Biochemist: The target is a STAS/SEC14 domain-containing protein from Hyphomicrobiales: MISFSIRGDGIIHLHLCPPYAETDEESYLAALDRIGEIERPYAMVVDISGHVHLSREGELRQAAWAKRTRTQISAHCLAVALVRETPNPRSQQSFSRLWNIPVHVTSDSDEAMRFATGHLPASGKRP

The starting minibinder is: GLSEEEKKLLEALKVRKAFKKRFKEASSDETIEEVYSAEEMKEAAEAMGMSVEDFYLYALVSLLN

Predicted structure:
């Protein structure tokens, strides 16, 4: 299952969780394409459960996306929070270096959301 | 026998499989450069038909998967 939302406060939430369907690869790659087109300030929360299996073609498209969008993400994305069942320091370090922005990797989705919203210009605002 | 195109594809798939296994087995605090030497990265990139810089980026974003 791929869930993608753009919140009014500027949070992009991408959630990947089992069960995975055959169409989920294209839905995931389409969500990446949409993120790469954003030309206003935002922060990302990327929540990934289980093991994501991309085809070889899907992996190549993901890499091409990262190359194509590198400057756009560095310019517009204020922070990235990654939610993983087993947080990996390599991911935090690598994505921080790639985009030159704050990146936090955690197993706690509430912590991830607080990190991302804390970097938005209106982070203290209440609904 | 196999065609030249089929041989290239099989080598690329072999490299992709080895790459995934190696990152799965590596310590989580090792950098990409600590898991793959510069020479290994060059060889893997050639087998996959991409530049070293493109292979590095491919390896990096595969951390999402």
């Amino acid at each position: 299952m791929i869930s993608f939302s753009i919140r009014g406060d500027g949070i992009i939430h991408l959630h990947l969780c089992p069960p995975y369907a055959e169409t989920d690869e294209e839905s995931y790659l389409a969500a990446l394409d949409r993120i790469g087109e954003i030309e206003r300030p935002y922060a990302m929360v990327v929540d990934i459960s289980g093991h994501v299996h991309l085809s070889r073609e899907g992996e190549l498209r993901q890499a091409a996306w990262a190359k194509r969008t590198r400057t756009q993400i560095s310019a517009h994305c204020l922070a990235v929070a990654l939610v993983r069942e087993t947080p990996n320091p390599r991911s935090q370090q690598s994505f921080s270096r790639l985009w030159n922005i704050p990146v936090h990797v955690t197993s706690d989705s509430d912590e991830a959301m607080r990190f991302a919203t804390g970097h938005l210009p209106a982070s203290g605002k209440r609904p | 026998g196999l065609s030249e195109e089929e041989k290239k594809l099989l080598e690329a798939l072999k490299v992709r499989k080895a790459f995934k296994k190696r990152f799965k087995e590596a310590s989580s605090d090792e950098t990409i450069e600590e898991v793959y030497s510069a020479e290994e990265m060059k060889e893997a990139a050639e087998a996959m038909g991409m530049s070293v810089e493109d292979f590095y980026l491919y390896a990096l974003v595969s951390l999402l998967n």

Structural biologist: All structures and binding effects here are computed, not measured.

Biochemist: I'm considering ordering Glu33Arg+Leu64Glu. Binder Glu33 forms a salt bridge with target Arg97, and Leu64 rests against target Ile48 and Phe95. Is binding better or worse?

Structural biologist: Far worse, by prediction, and the binder cannot be placed reliably. Two arginines may repel, and a carboxylate probably suits that greasy patch poorly, but neither effect is isolated.

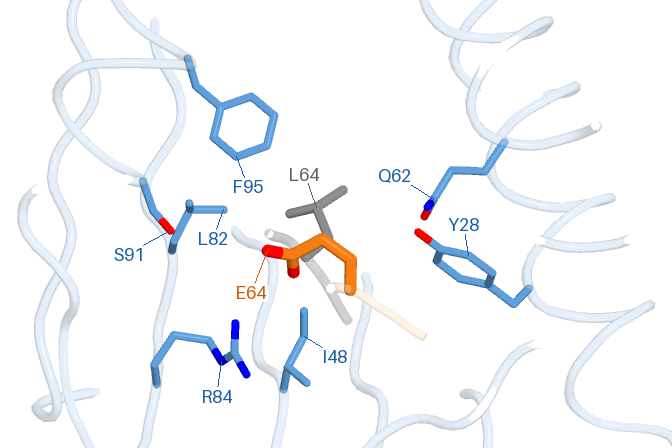
Leu64Glu, overlaid on the earlier pose near target Ile48 and Phe95, with the old side chain gray, the new orange and target residues blue. Only one of the repeated predictions is pictured each time, with dashes for its possible hydrogen bonds; the text counts only contacts that most of the models share.

Biochemist: Binder Val15 has no consistent target contact. Would Val15Phe leave binding unaffected?

Structural biologist: No, predicted binding drops. Phe15 finds no partner either, while binder Ser28 and Leu63 lose contacts with target Arg90, and Leu64 with target Ile48. The bulky ring may shift the binder indirectly.

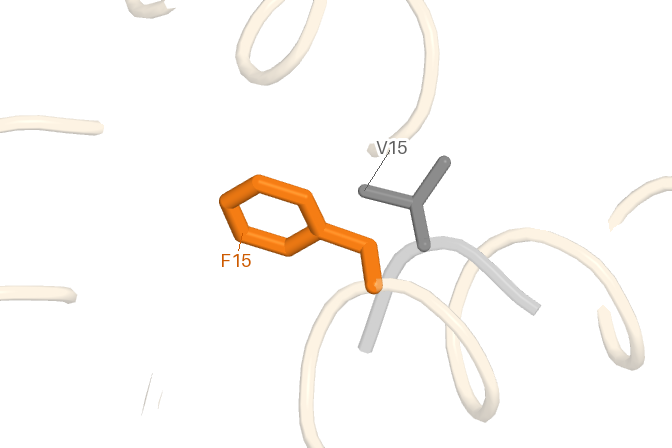
Val15Phe, with no target residue close enough to draw.

Biochemist: Is Phe23Leu+Glu30Lys stronger or weaker? Binder Phe23 lies against target Arg90, which the backbone of binder Glu30 hydrogen-bonds.

Structural biologist: Stronger, as modelled, so it becomes the working design. Both new residues bond to target Arg90 through their backbones. The ring appears dispensable, though either substitution could explain the gain.

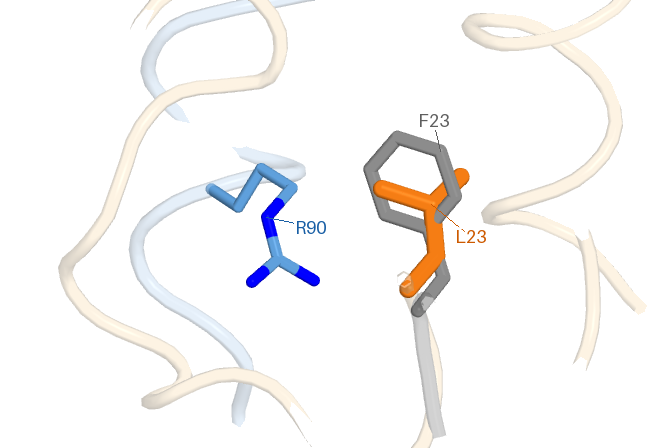
Phe23Leu beside target Arg90.

Biochemist: Tell me whether Arg16Gln+Leu60Gln raises binding. Binder Arg16 touches target Arg56 and pairs with Glu59; binder Leu60 contacts target Ser94, Phe95 and Leu98.

Structural biologist: It doesn't; it lowers predicted binding. Gln16 trades the salt bridge for a hydrogen bond, and Gln60 only grazes its patch. Losing the charge pair is one plausible cost.

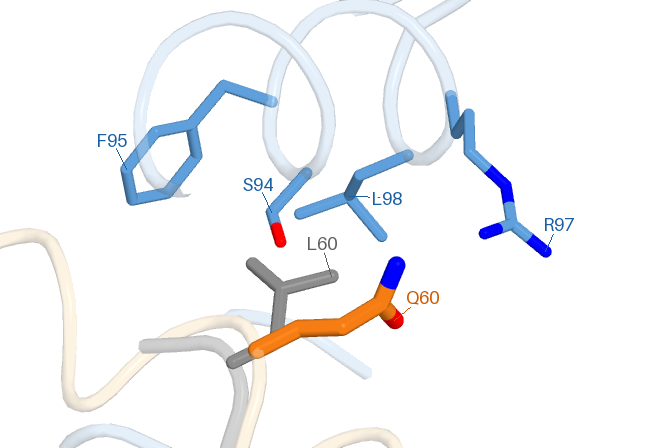
Leu60Gln near target Ser94, Phe95, Arg97 and Leu98.

Biochemist: Should I order Ser37Asn+Glu40Ser? Neither original residue steadily touches the target.

Structural biologist: Binding is expected to be far worse, and no dependable bound arrangement emerges. The contacts don't explain why.

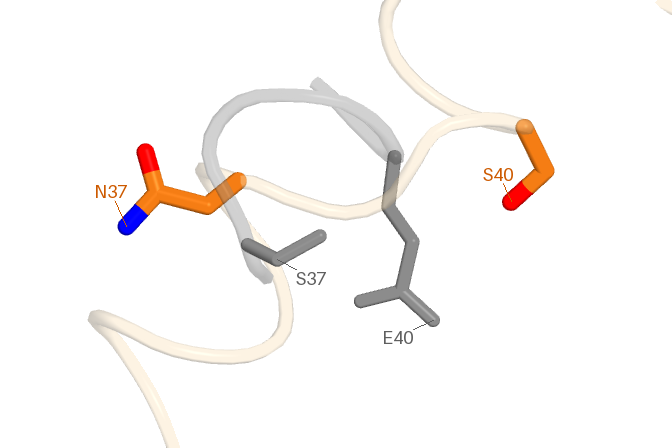
Ser37Asn+Glu40Ser, overlaid on the earlier pose, with no target residue nearby.

Biochemist: Binder Leu57 leans on target Lys67. Is it true that Leu57Ile makes no difference?

Structural biologist: No, computed binding rises, and the substitution joins the working design. Ile57, in the third helix, reaches target Ala66 as well as Lys67, and binder Val61 also gains contact with that alanine. Branching closer to the backbone probably fits this surface better.

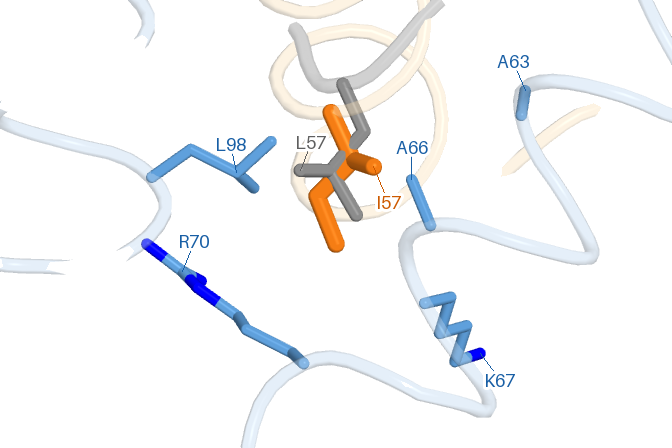
Leu57Ile near target Ala66 and Lys67.

Biochemist: Which describes Tyr58Phe+Leu60Gln, stronger or weaker? Binder Tyr58 hydrogen-bonds target Glu59 and touches Ala63; binder Leu60 meets target Ser94 and Leu98.

Structural biologist: Weaker, in the prediction. Gln60 keeps those neighbours and bonds to the backbone of target Ser94. Phe58 still packs but lacks the hydroxyl for bonding to target Glu59, which may account for the loss.

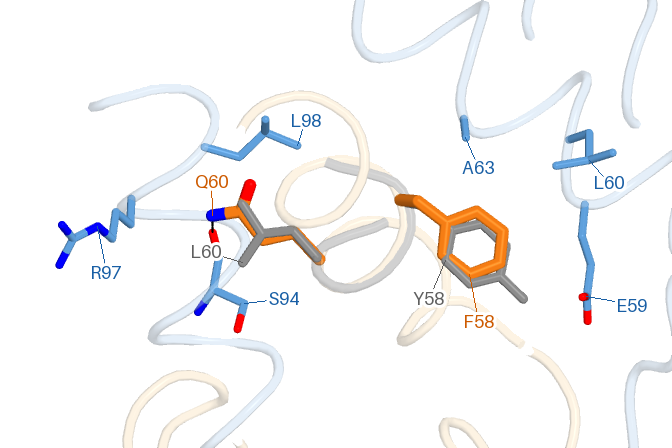
Tyr58Phe+Leu60Gln near target Glu59, Ala63, Ser94 and Leu98.

Biochemist: Does Tyr58Phe+Val61Ala raise binding? Alongside that same tyrosine, binder Val61 nestles against target Gln62, Ala63 and Ala66, its backbone bonding to the glutamine.

Structural biologist: No, modelled binding falls sharply, leaving the binder's placement uncertain. Alanine probably underfills the valine's space, compounding the missing hydroxyl, though its effect isn't isolated.

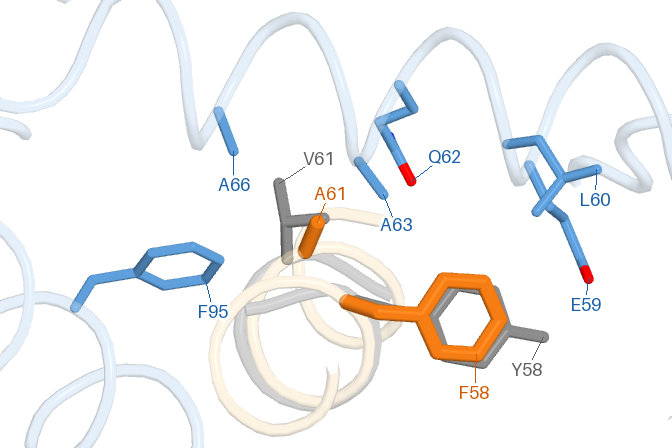
Tyr58Phe+Val61Ala near target Glu59, Gln62, Ala63 and Ala66.

Biochemist: I might order Lys20Asn+Leu23Gln. Binder Lys20 pairs with target Glu59, and Leu23 makes a backbone bond to target Arg90. Better or worse?

Structural biologist: Predicted to be far worse. Gln23 retains the backbone bond, but Asn20 hardly reaches target Glu59. That suggests the long, positive lysine matters, although a polar residue at 23 could also hurt.

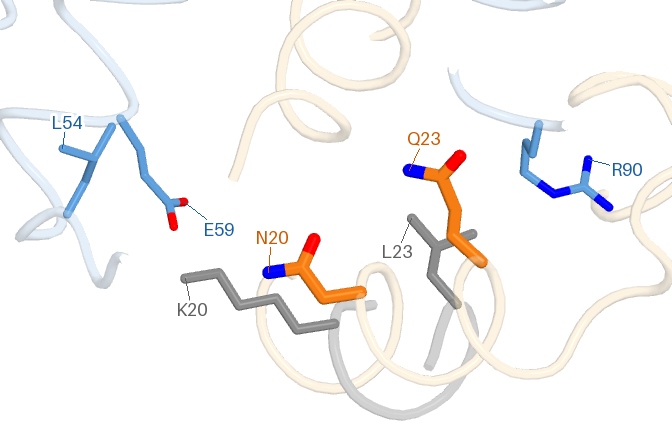
Lys20Asn+Leu23Gln near target Leu54, Glu59 and Arg90.

Biochemist: Would Arg16Gln+Leu63Phe leave binding unchanged? Binder Arg16 engages target Glu59, Arg56 and the Leu54 backbone; binder Leu63 touches target Arg90 and Ser91.

Structural biologist: No, a large drop is expected. Gln16 hydrogen-bonds target Arg56 and Glu59 but loses the salt bridge and backbone bond. Phe63 adds target Ser94, yet binder Val61 loses its bond to target Gln62. Lost charge and added bulk may both contribute.

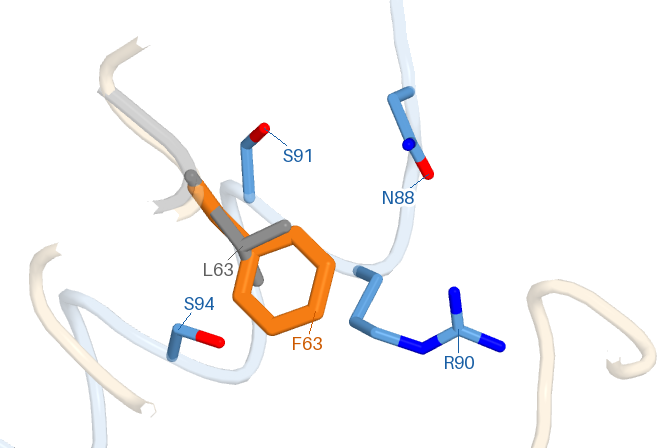
Leu63Phe near target Asn88, Arg90, Ser91 and Ser94.

Biochemist: Binder Ala12 only brushes target Arg56. Is Ala12Ser stronger or weaker than the working design?

Structural biologist: Weaker, as computed. Ser12 is just as peripheral, and binder Tyr58 loses packing against target Glu59. Serine may favor the first helix less, but the contacts give no clear cause.

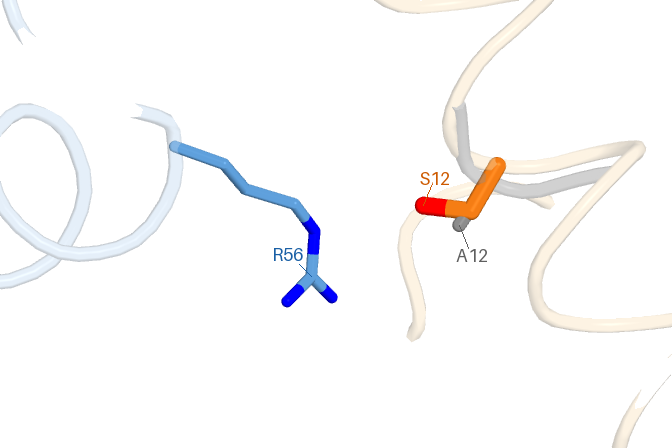
Ala12Ser beside target Arg56.

Biochemist: Say whether Ala26Ile+Leu64Ile improves binding. Binder Ala26 makes a backbone bond to target Arg90, and Leu64 sits among target Tyr28, Ile48 and Phe95.

Structural biologist: It doesn't; predicted binding is much lower. Ile26 keeps its bond. Ile64 gains a backbone bond to target Arg84 but retains only Phe95 of those three partners. The pocket may need leucine's shape, though Ile26 could share the blame.

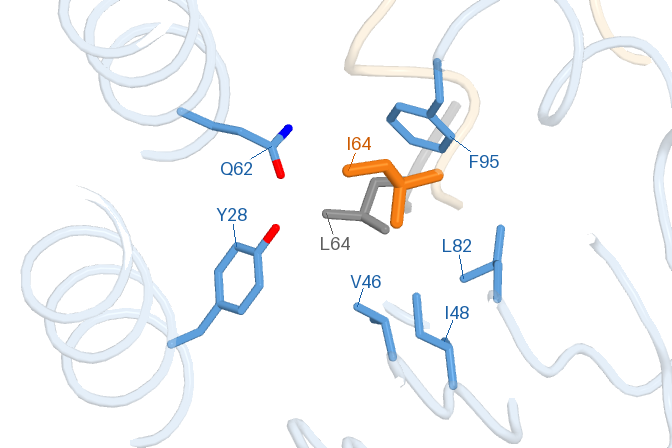
Leu64Ile near target Tyr28, Ile48 and Phe95.

Biochemist: Is Val61Met+Asn65Thr worth ordering? Binder Val61 contacts target Gln62, Ala63 and Ala66; binder Asn65 touches target Val52 and Leu54 and hydrogen-bonds Gln62.

Structural biologist: Its modelled binding is worse. Met61 exchanges target Ala63 for Trp65, while Thr65 gains target Tyr28 but loses the Gln62 bond. The new packing may not repay that lost bond.

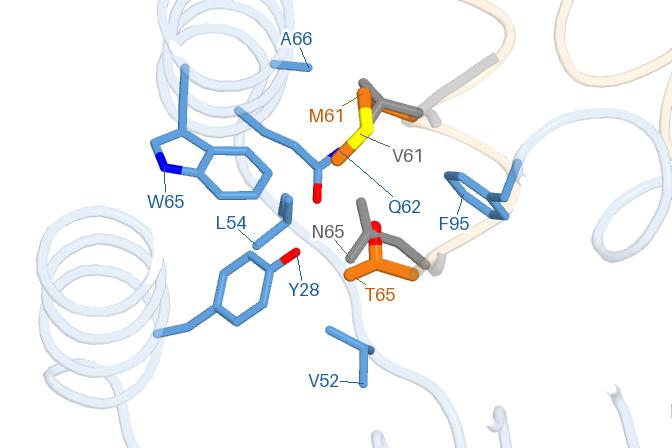
Val61Met+Asn65Thr near target Tyr28, Leu54, Gln62 and Trp65.

Biochemist: Is binding unaffected by Val35Ile+Leu60Gln? Binder Val35 skims target Arg90, and binder Leu60 rests on target Ser94 and Leu98.

Structural biologist: No, it is predicted to rise, and both enter the working design. The larger Ile35 settles against target Arg90, while Gln60 keeps its packing and bonds to the target's Ser94 backbone. Both plausibly help, but Gln60 also appears in two losing variants, so its own contribution is unresolved.

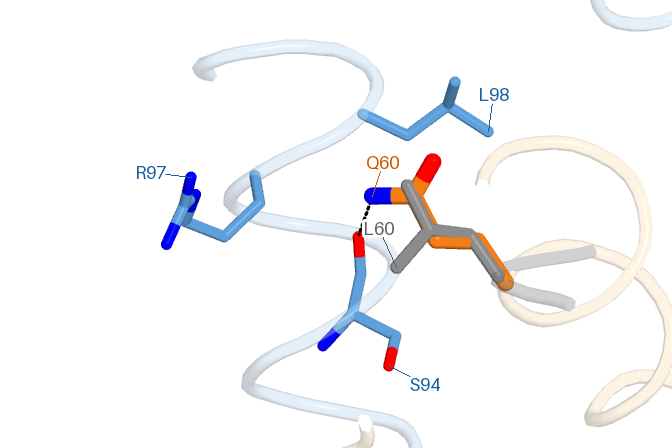
Leu60Gln near target Ser94, Arg97 and Leu98.

Biochemist: Is Met50Phe+Tyr58Trp a stronger binder or a weaker one? Binder Met50 grazes target Leu60, and Tyr58 engages target Glu59 and Ala63.

Structural biologist: Much weaker, by prediction. Phe50 now presses on target Leu60, and Trp58 still hydrogen-bonds target Glu59 but stops packing against it. Binder Arg16, Val61 and Leu63 all lose contacts, suggesting that the larger rings disturb the overall fit.

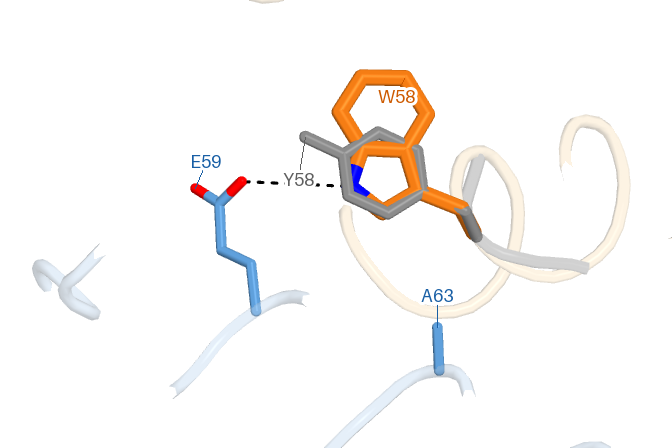
Tyr58Trp near target Glu59 and Ala63.

Biochemist: Does Thr31Ser+Tyr56Met increase binding? Binder Thr31 lies against target Gln93, and Tyr56 scarcely meets target Arg97.

Structural biologist: No, computed binding is about level, so the working design stays. Ser31 only brushes the target, Met56 has no stable contact, and binder Gln60 loses its bond to target Ser94. These interactions may count for little.

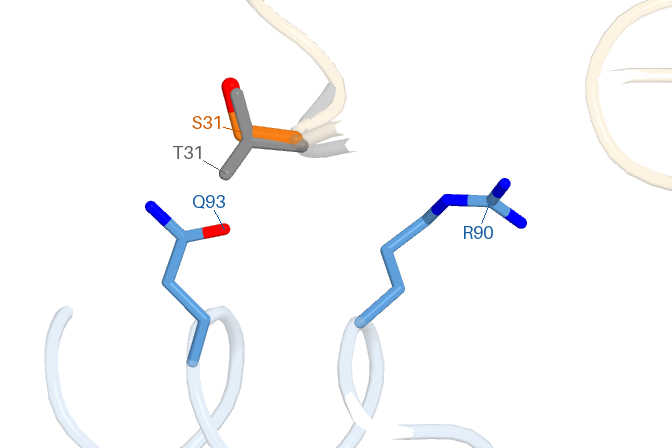
Thr31Ser near target Arg90 and Gln93.

Biochemist: If I order Leu9Phe+Ile35Arg, should I expect better or worse? Binder Leu9 lightly touches target Arg56, and Ile35 rests against target Arg90.

Structural biologist: Far worse is the prediction. Phe9 remains marginal, Arg35 loses steady contact, and binder Leu23, Ser27 and Ser28 lose their backbone bonds to target Arg90. Charge repulsion may displace the loop.

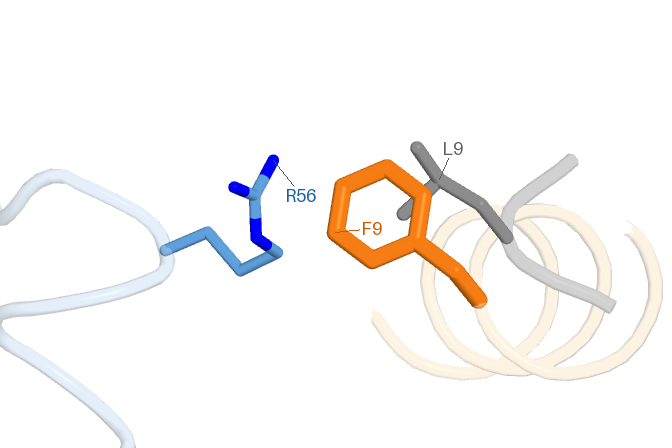
Leu9Phe beside target Arg56.

Biochemist: Which design comes out best overall?

Structural biologist: Phe23Leu+Glu30Lys+Val35Ile+Leu57Ile+Leu60Gln, predicted to bind far better than the start, with a confidently modelled interface: GLSEEEKKLLEALKVRKAFKKRLKEASSDKTIEEIYSAEEMKEAAEAMGMSVEDFYIYAQVSLLN

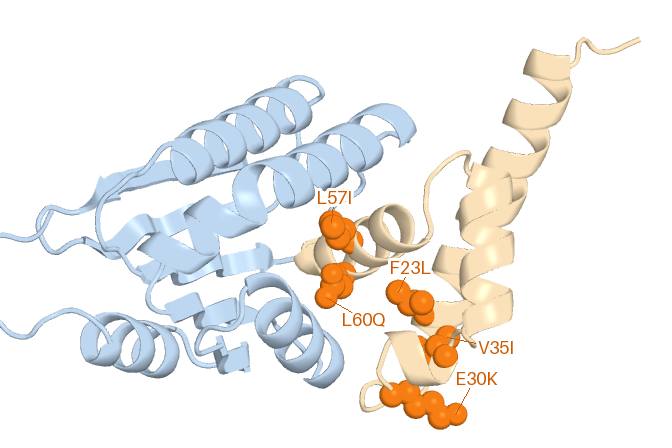
The final complex, with the target pale blue, the binder pale orange and substituted side chains as orange spheres.

Biochemist: What does this target want from a binder?

Structural biologist: The predictions favor long, positive side chains at binder positions 16 and 20, plus tyrosine at 58, all addressing target Glu59. Around target Arg90, they favor backbone hydrogen bonds from binder positions 23 to 30, with an aliphatic residue such as isoleucine at 35.

Along the binder's third helix, they favor closely fitting Ile57, Val61, Leu63 and Leu64, followed by Asn65 bonding to target Gln62. Binder position 60 accommodates leucine or glutamine. Only the gain from Ile57 is isolated; most other preferences are inferred from paired substitutions.

They argue against positive charge at binder position 35, negative charge at 64, resizing 61 and bulkier side chains at 58 or 63. Even positions with little target contact deserve caution, since variants at 12, at 15, and at 37 with 40 all lower predicted binding.